Scientist: The target is a PRC-barrel domain-containing protein from Streptosporangiaceae: MLPGRVLDVSALIDIAVAKTEYSRSIAAMCLFRGGGICIPATGLAAVLSISPISTQVELFELVTTPGVKIDDFTHGKVGEIAEILDGSRDITAGHVVWCARSTKWPILTDRGGELVQYDQHITIDPLP

The starting nanobody, numbered sequentially along its chain, is: QVQLQESGGGLVQAGGSLRLSCAASGHTSSILVMGWFRQAPGKEREFVGAILWIDGGTSYADSVKDRFTISRDNAKNTVYLEMNNLKPEDTAVYYCAAIVRIRSEADRPEEYDYWGQGTQVTVSS

Folding the sequences together gives this model.
């Protein structure tokens, strides 16, 4: 059984603009193998805020695909995410690490070295 | 644009074997899944099997499971359908197809973005 993936901001960008074929191929594998995809809403918002319309359309198609779940940033998570951050202001890093803890899934990201500083037990699937 | 061309169809006696090929050209790096479908006269296009491009994982329709095998040639943009223990009910036009957008299912024709022209397989009794 292959685990699903948590998609960090870099993986969302890779899928939406096709920088490489890696992230989209991993996502397809996760969806066909039943693992699923988790997208932290904070990372999605961050990518959308800097994206041209063509990129936003690609992201919309992704998030509406069955098996793709957006993880909302709810008040019930705030304390844990604040503890993960431990003084950092990088909300997207805190949220994606929280999702990795919750799902036990690897994070698809280009900043794995940074993310493991928040939690050394998370698993990284690095972008090429 | 992806172009797909099937080959290898023909006439074979029941119990026989046949190998179909599907050659992909064009923007082949965008391919996520290659699938095989078949259509007998008067019937709807039926899923046969699919192969996931990244890891070679396969899935098959129940009617062909354990008789048919899908593989790919890593050096070429080519997938194969090896059909063993053929039966008259396997008679159909066989199509290959490709998915290039992220989808969650591969067993429905509407999920596929590109199609070949088909190759006839006839199994005589």

Colleague: Every structure and binding outcome here is computed; none is measured.

Scientist: The first trial puts glutamate in place of Val100 and tyrosine in place of Ser104, both in the binder's CDR3. What happens?

Colleague: The pair is predicted to impair binding severely. In the starting design, Val100 makes a backbone hydrogen bond to the target's Arg24, and Ser104 rests against target Pro66. The variant has no reliable placement, so added charge and added bulk are both only suspects.

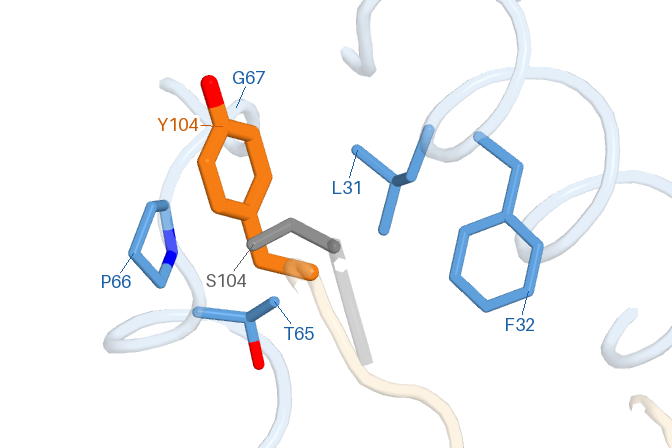
Tyrosine in place of Ser104 near target Leu31, Phe32 and Pro66, with old side chains gray, new ones orange and target residues blue. Only one of the repeated predictions is pictured each time, with dashes for its possible hydrogen bonds; the text follows the consensus of the predictions, so the two can differ.

Scientist: What about glutamate in place of Leu32 in CDR1, with leucine in place of Glu105 in CDR3?

Colleague: That is predicted to improve binding, and it becomes the baseline. Leu32 lies against target Arg24, Ser25 and Ala28; glutamate instead forms a salt bridge with Arg24. Position 105 goes from grazing target Phe32 to grazing Leu31 through Gly34, a partly hydrophobic stretch that may suit leucine. The binder shifts, bringing its Ala50 onto Phe32 and its Arg101 against the like-charged Arg24, while its Ser30 and Val100 lose their backbone bonds to Arg24. Neither replacement can be credited alone.

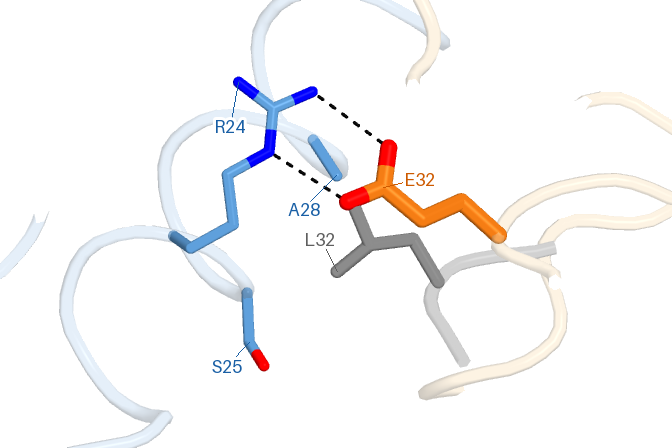
Glutamate in place of Leu32, with target Arg24, Ser25 and Ala28.

Scientist: And arginine in place of Asp55 in CDR2, with isoleucine in place of Arg101 in CDR3?

Colleague: Predicted binding is badly impaired, and the docking becomes uncertain. In the baseline, Asp55 pairs with target Arg33, and Arg101 with target Glu58. Removing those salt bridges probably outweighs any relief from repulsion between Arg101 and target Arg24.

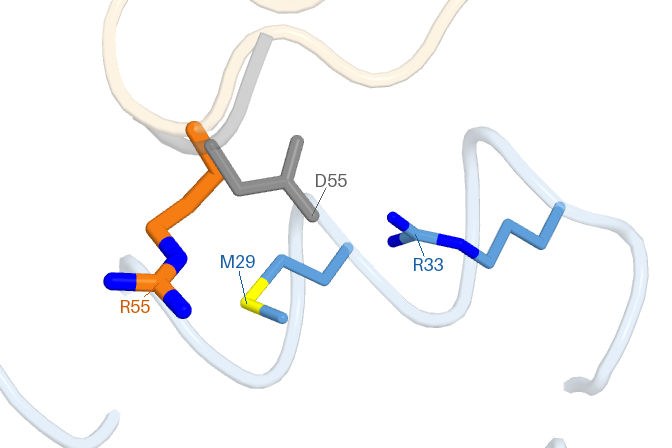
Arginine in place of Asp55, overlaid on the baseline pose beside target Met29 and Arg33.

Scientist: Suppose CDR2 takes methionine in place of Ala50 and valine in place of Leu52?

Colleague: Expect heavily impaired binding, with no dependable pose. Ala50 touches target Phe32, while Leu52 covers target Ala28, Met29 and Phe32. The replacements remain hydrophobic, which suggests that shape matters on this patch.

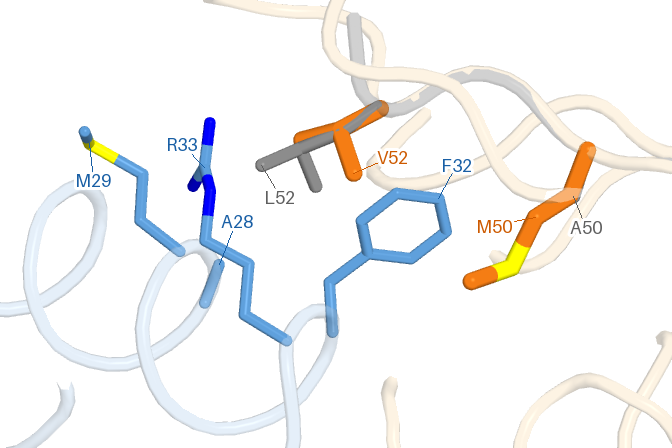
Methionine in place of Ala50 and valine in place of Leu52, overlaid near target Ala28, Met29 and Phe32.

Scientist: How does leucine in place of Ile54 fare, with tryptophan in place of Asp55?

Colleague: Together they are predicted to impair binding greatly, leaving the complex ill-defined. Ile54 sits against target Ser25, and leucine is a modest change. Tryptophan cannot keep Asp55's salt bridge to target Arg33, making it the likelier cause, though that is not isolated.

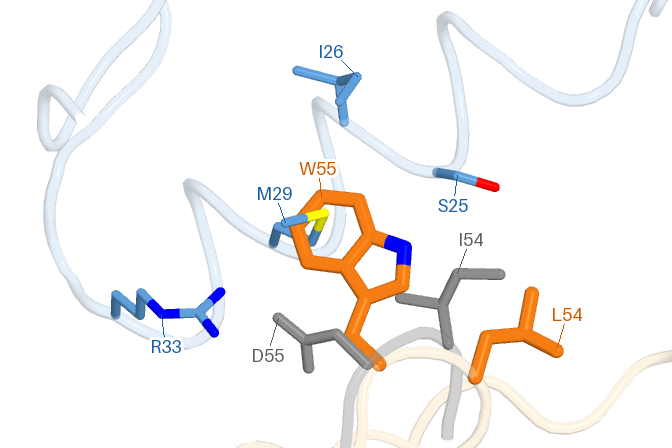
Leucine in place of Ile54 and tryptophan in place of Asp55, overlaid near target Ser25, Ile26, Met29 and Arg33.

Scientist: Next is arginine in place of Leu52, with glutamine in place of Ser104.

Colleague: The prediction is a steep impairment of binding, without a credible arrangement. Ser104 only skims target Leu31 and Phe32 in this baseline. Leu52 has more to lose, and arginine would bring charge onto its hydrophobic patch, close to target Arg33.

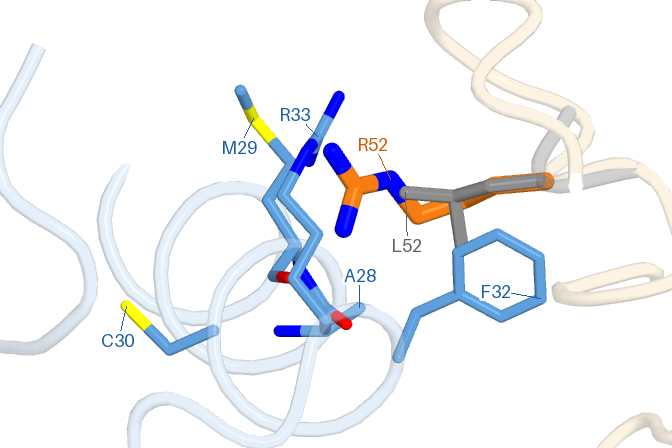
Arginine in place of Leu52, overlaid near target Ala28, Met29, Phe32 and Arg33.

Scientist: What of threonine in place of both Asp55 and Arg103, plus asparagine in place of Ser104?

Colleague: Binding is predicted to be much impaired, and the binder finds no settled position. Arg103, in CDR3, forms a salt bridge with target Glu61, hydrogen-bonds to Thr65 and the Thr64 backbone, and leans on Thr65 and Pro66. Threonine lacks the reach and charge for that, and cannot reproduce Asp55's salt bridge either.

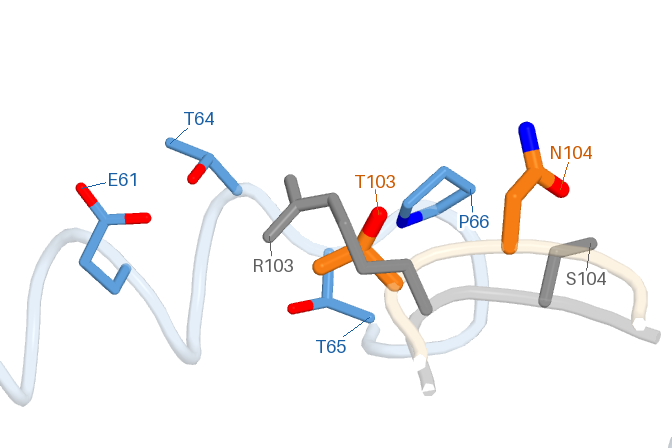
Threonine in place of Arg103 and asparagine in place of Ser104, overlaid near target Glu61, Thr64, Thr65 and Pro66.

Scientist: Then proline in place of both Ala50 and Leu105, with isoleucine in place of Leu52?

Colleague: These are predicted to impair binding drastically, and no trustworthy pose emerges. All three original residues touch target Phe32, Leu105 only lightly. Proline restricts the backbone and removes its amide hydrogen, so it may distort the segments presenting them.

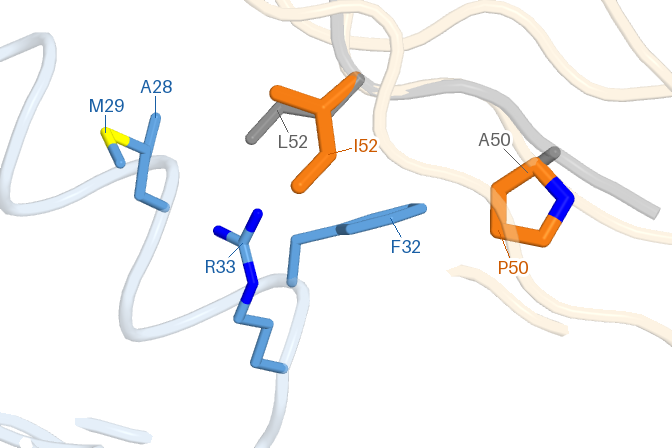
Proline in place of Ala50 and isoleucine in place of Leu52, overlaid near target Ala28, Met29 and Phe32.

Scientist: And isoleucine in place of Leu52, with asparagine in place of Arg101?

Colleague: Predicted binding is sharply impaired here too, with the placement unresolved. Asparagine gives up Arg101's charge pairing with target Glu58. Isoleucine branches nearer the backbone than leucine and may fit target Ala28, Met29 and Phe32 less well. Either could be responsible.

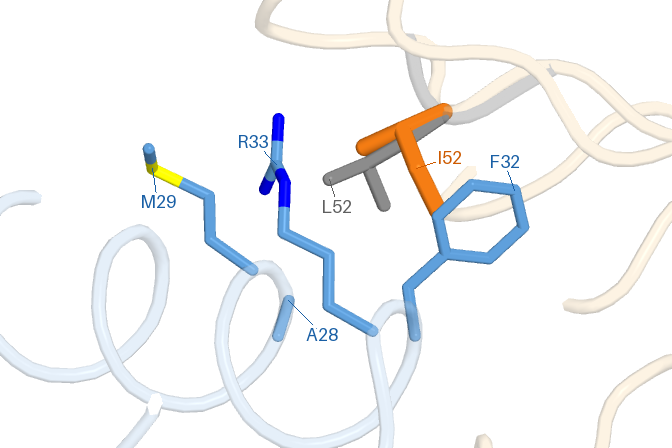
Isoleucine in place of Leu52, overlaid near target Ala28, Met29 and Phe32.

Scientist: What follows from tyrosine in place of Leu52 and aspartate in place of Ile54?

Colleague: A large predicted impairment of binding. The binder docks differently: Tyr52 lies against target Arg33 instead of the hydrophobic patch, and Asp54 forms a salt bridge with Arg33, where Ile54 touches target Ser25. The new charge pair apparently cannot repay the lost packing.

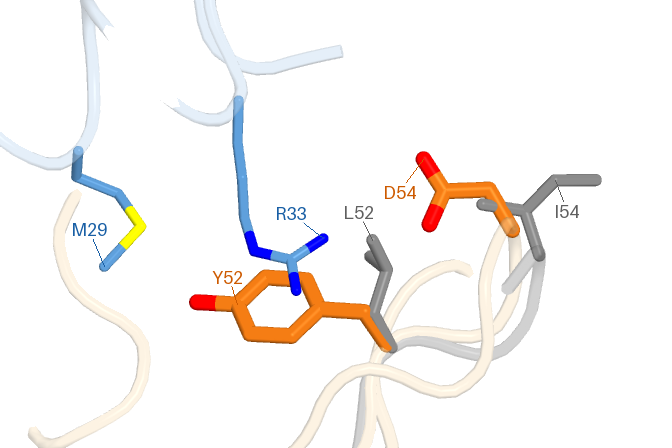
Tyrosine in place of Leu52 and aspartate in place of Ile54 near target Met29 and Arg33, with the earlier binder overlaid on the new pose.

Scientist: Consider valine in place of Leu52, phenylalanine in place of Arg103 and glycine in place of Ala106.

Colleague: That combination is predicted to impair binding profoundly, with no convincing docking. Phenylalanine cannot supply Arg103's polar bonds to target Glu61 and Thr65. Leu52 and CDR3's Ala106 both meet target Phe32, and shrinking them plausibly leaves its ring less covered.

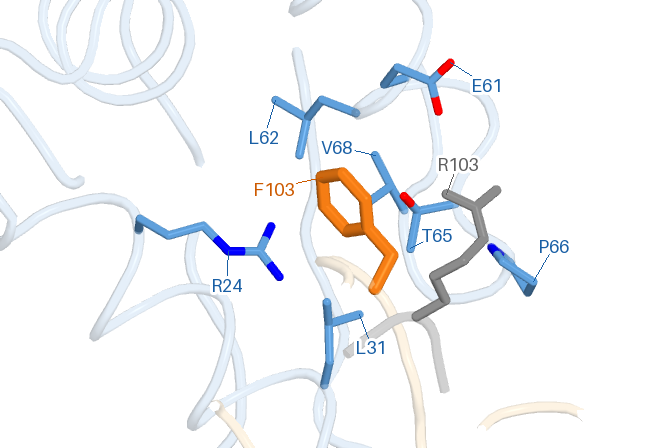
Phenylalanine in place of Arg103, overlaid near target Glu61, Leu62, Thr65 and Pro66.

Scientist: How about proline in place of Leu52 and serine in place of Asp55?

Colleague: Modelled binding is strongly impaired, and the pose is indeterminate. Proline lacks leucine's reach toward target Met29 and Phe32, and serine has no charge to offer target Arg33, so CDR2 probably loses both kinds of hold.

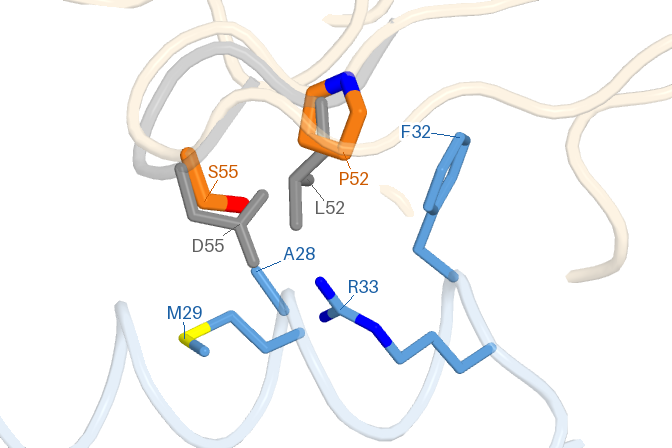
Proline in place of Leu52 and serine in place of Asp55, overlaid near target Met29, Phe32 and Arg33.

Scientist: Now take leucine in place of Glu32 and isoleucine in place of Val33 in the binder's CDR1, with glutamate in place of Asp107 in CDR3.

Colleague: This is predicted to improve binding, and all three carry into the baseline. Leu32 trades the salt bridge for its original contacts with target Arg24, Ser25 and Ala28. Binder Ser30 and Val100 regain their backbone bonds to Arg24, while binder Ile102 loses its own and Arg101 moves clear of that like charge. Ile33, like valine, meets target Phe32, perhaps more fully. Position 107 makes no lasting contact either way. So the Glu32 salt bridge is dispensable, and the retained Leu105 may explain the earlier gain.

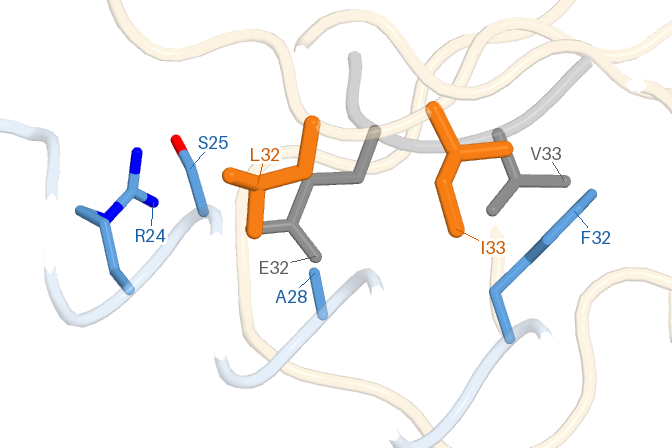
Leucine in place of Glu32 and isoleucine in place of Val33, with target Arg24, Ser25, Ala28 and Phe32.

Scientist: And arginine in place of Ser29 in the binder's CDR1, with tyrosine in place of Ala106?

Colleague: Predicted binding improves, making this the baseline. Arg29, like serine, only brushes target Glu21 and Arg24, so its contacts explain little. Tyr106 keeps alanine's contact with target Phe32 and offers an aromatic surface, a plausible but unisolated benefit. Binder Ser104 exchanges packing against target Pro66 for a hydrogen bond to its backbone and contact with target Leu31, while Leu105 settles onto Pro66. Binder Ile54 leaves target Ile26, and binder Ser59 leaves Phe32.

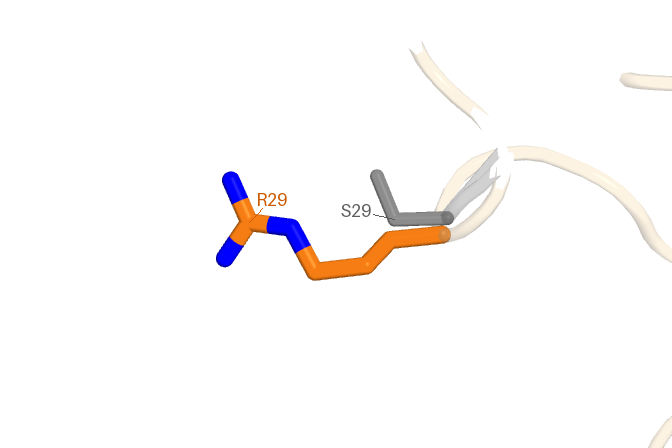
Arginine in place of Ser29, with no target residue close enough to be drawn.

Scientist: What about tryptophan in place of Ala50 and arginine in place of Ile51 in CDR2?

Colleague: They are predicted to impair binding severely, with no reliable complex. Ala50 already meets target Phe32, so tryptophan may crowd it. Ile51 hardly contacts that ring, and a charge there might instead disturb the nanobody's own packing.

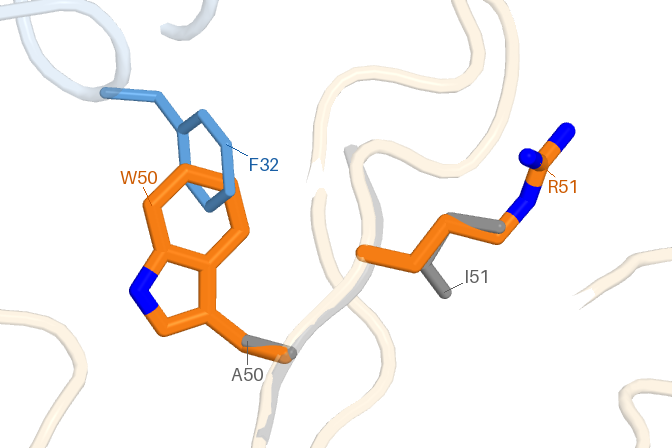
Tryptophan in place of Ala50 and arginine in place of Ile51, overlaid near target Phe32.

Scientist: Which design comes out best overall?

Colleague: The one carrying Arg29, Ile33, Leu105, Tyr106 and Glu107, predicted to bind far better than the start, with a confidently modelled interface: QVQLQESGGGLVQAGGSLRLSCAASGHTRSILIMGWFRQAPGKEREFVGAILWIDGGTSYADSVKDRFTISRDNAKNTVYLEMNNLKPEDTAVYYCAAIVRIRSLYERPEEYDYWGQGTQVTVSS

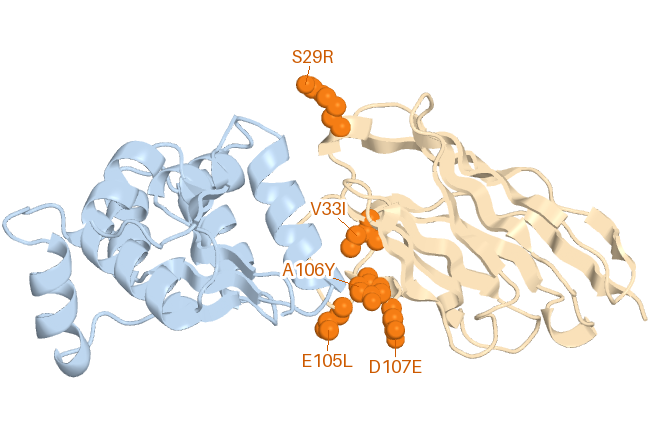
The whole final complex, with the target pale blue, the binder pale orange and side chains differing from the start as orange spheres.

Scientist: So what does this target want from a binder?

Colleague: The predictions favor hydrophobic cover for the helix running from target Arg24 to Phe32. Binder Leu32, Leu52 and Ile54 lie along it, while Ile33, a small Ala50 and an aromatic Tyr106 join Leu52 around Phe32. Binder Ile102 contacts target Ile15, Arg24 and Leu62, and Leu105 rests on target Pro66.

They also favor matched polar groups: binder Asp55 opposite target Arg33, binder Arg101 opposite target Glu58 and Glu61, backbone bonds from binder Ser30 and Val100 to Arg24, and a small, hydrogen-bonding Ser104 beside Pro66. Arg103 looks worth keeping, though its bonds are seen in an earlier baseline.

They disfavor replacing Leu52, even conservatively, removing the charge at 55, 101 or 103, and putting bulk or proline at 50. Those replacements always come with others, so each warning remains an inference.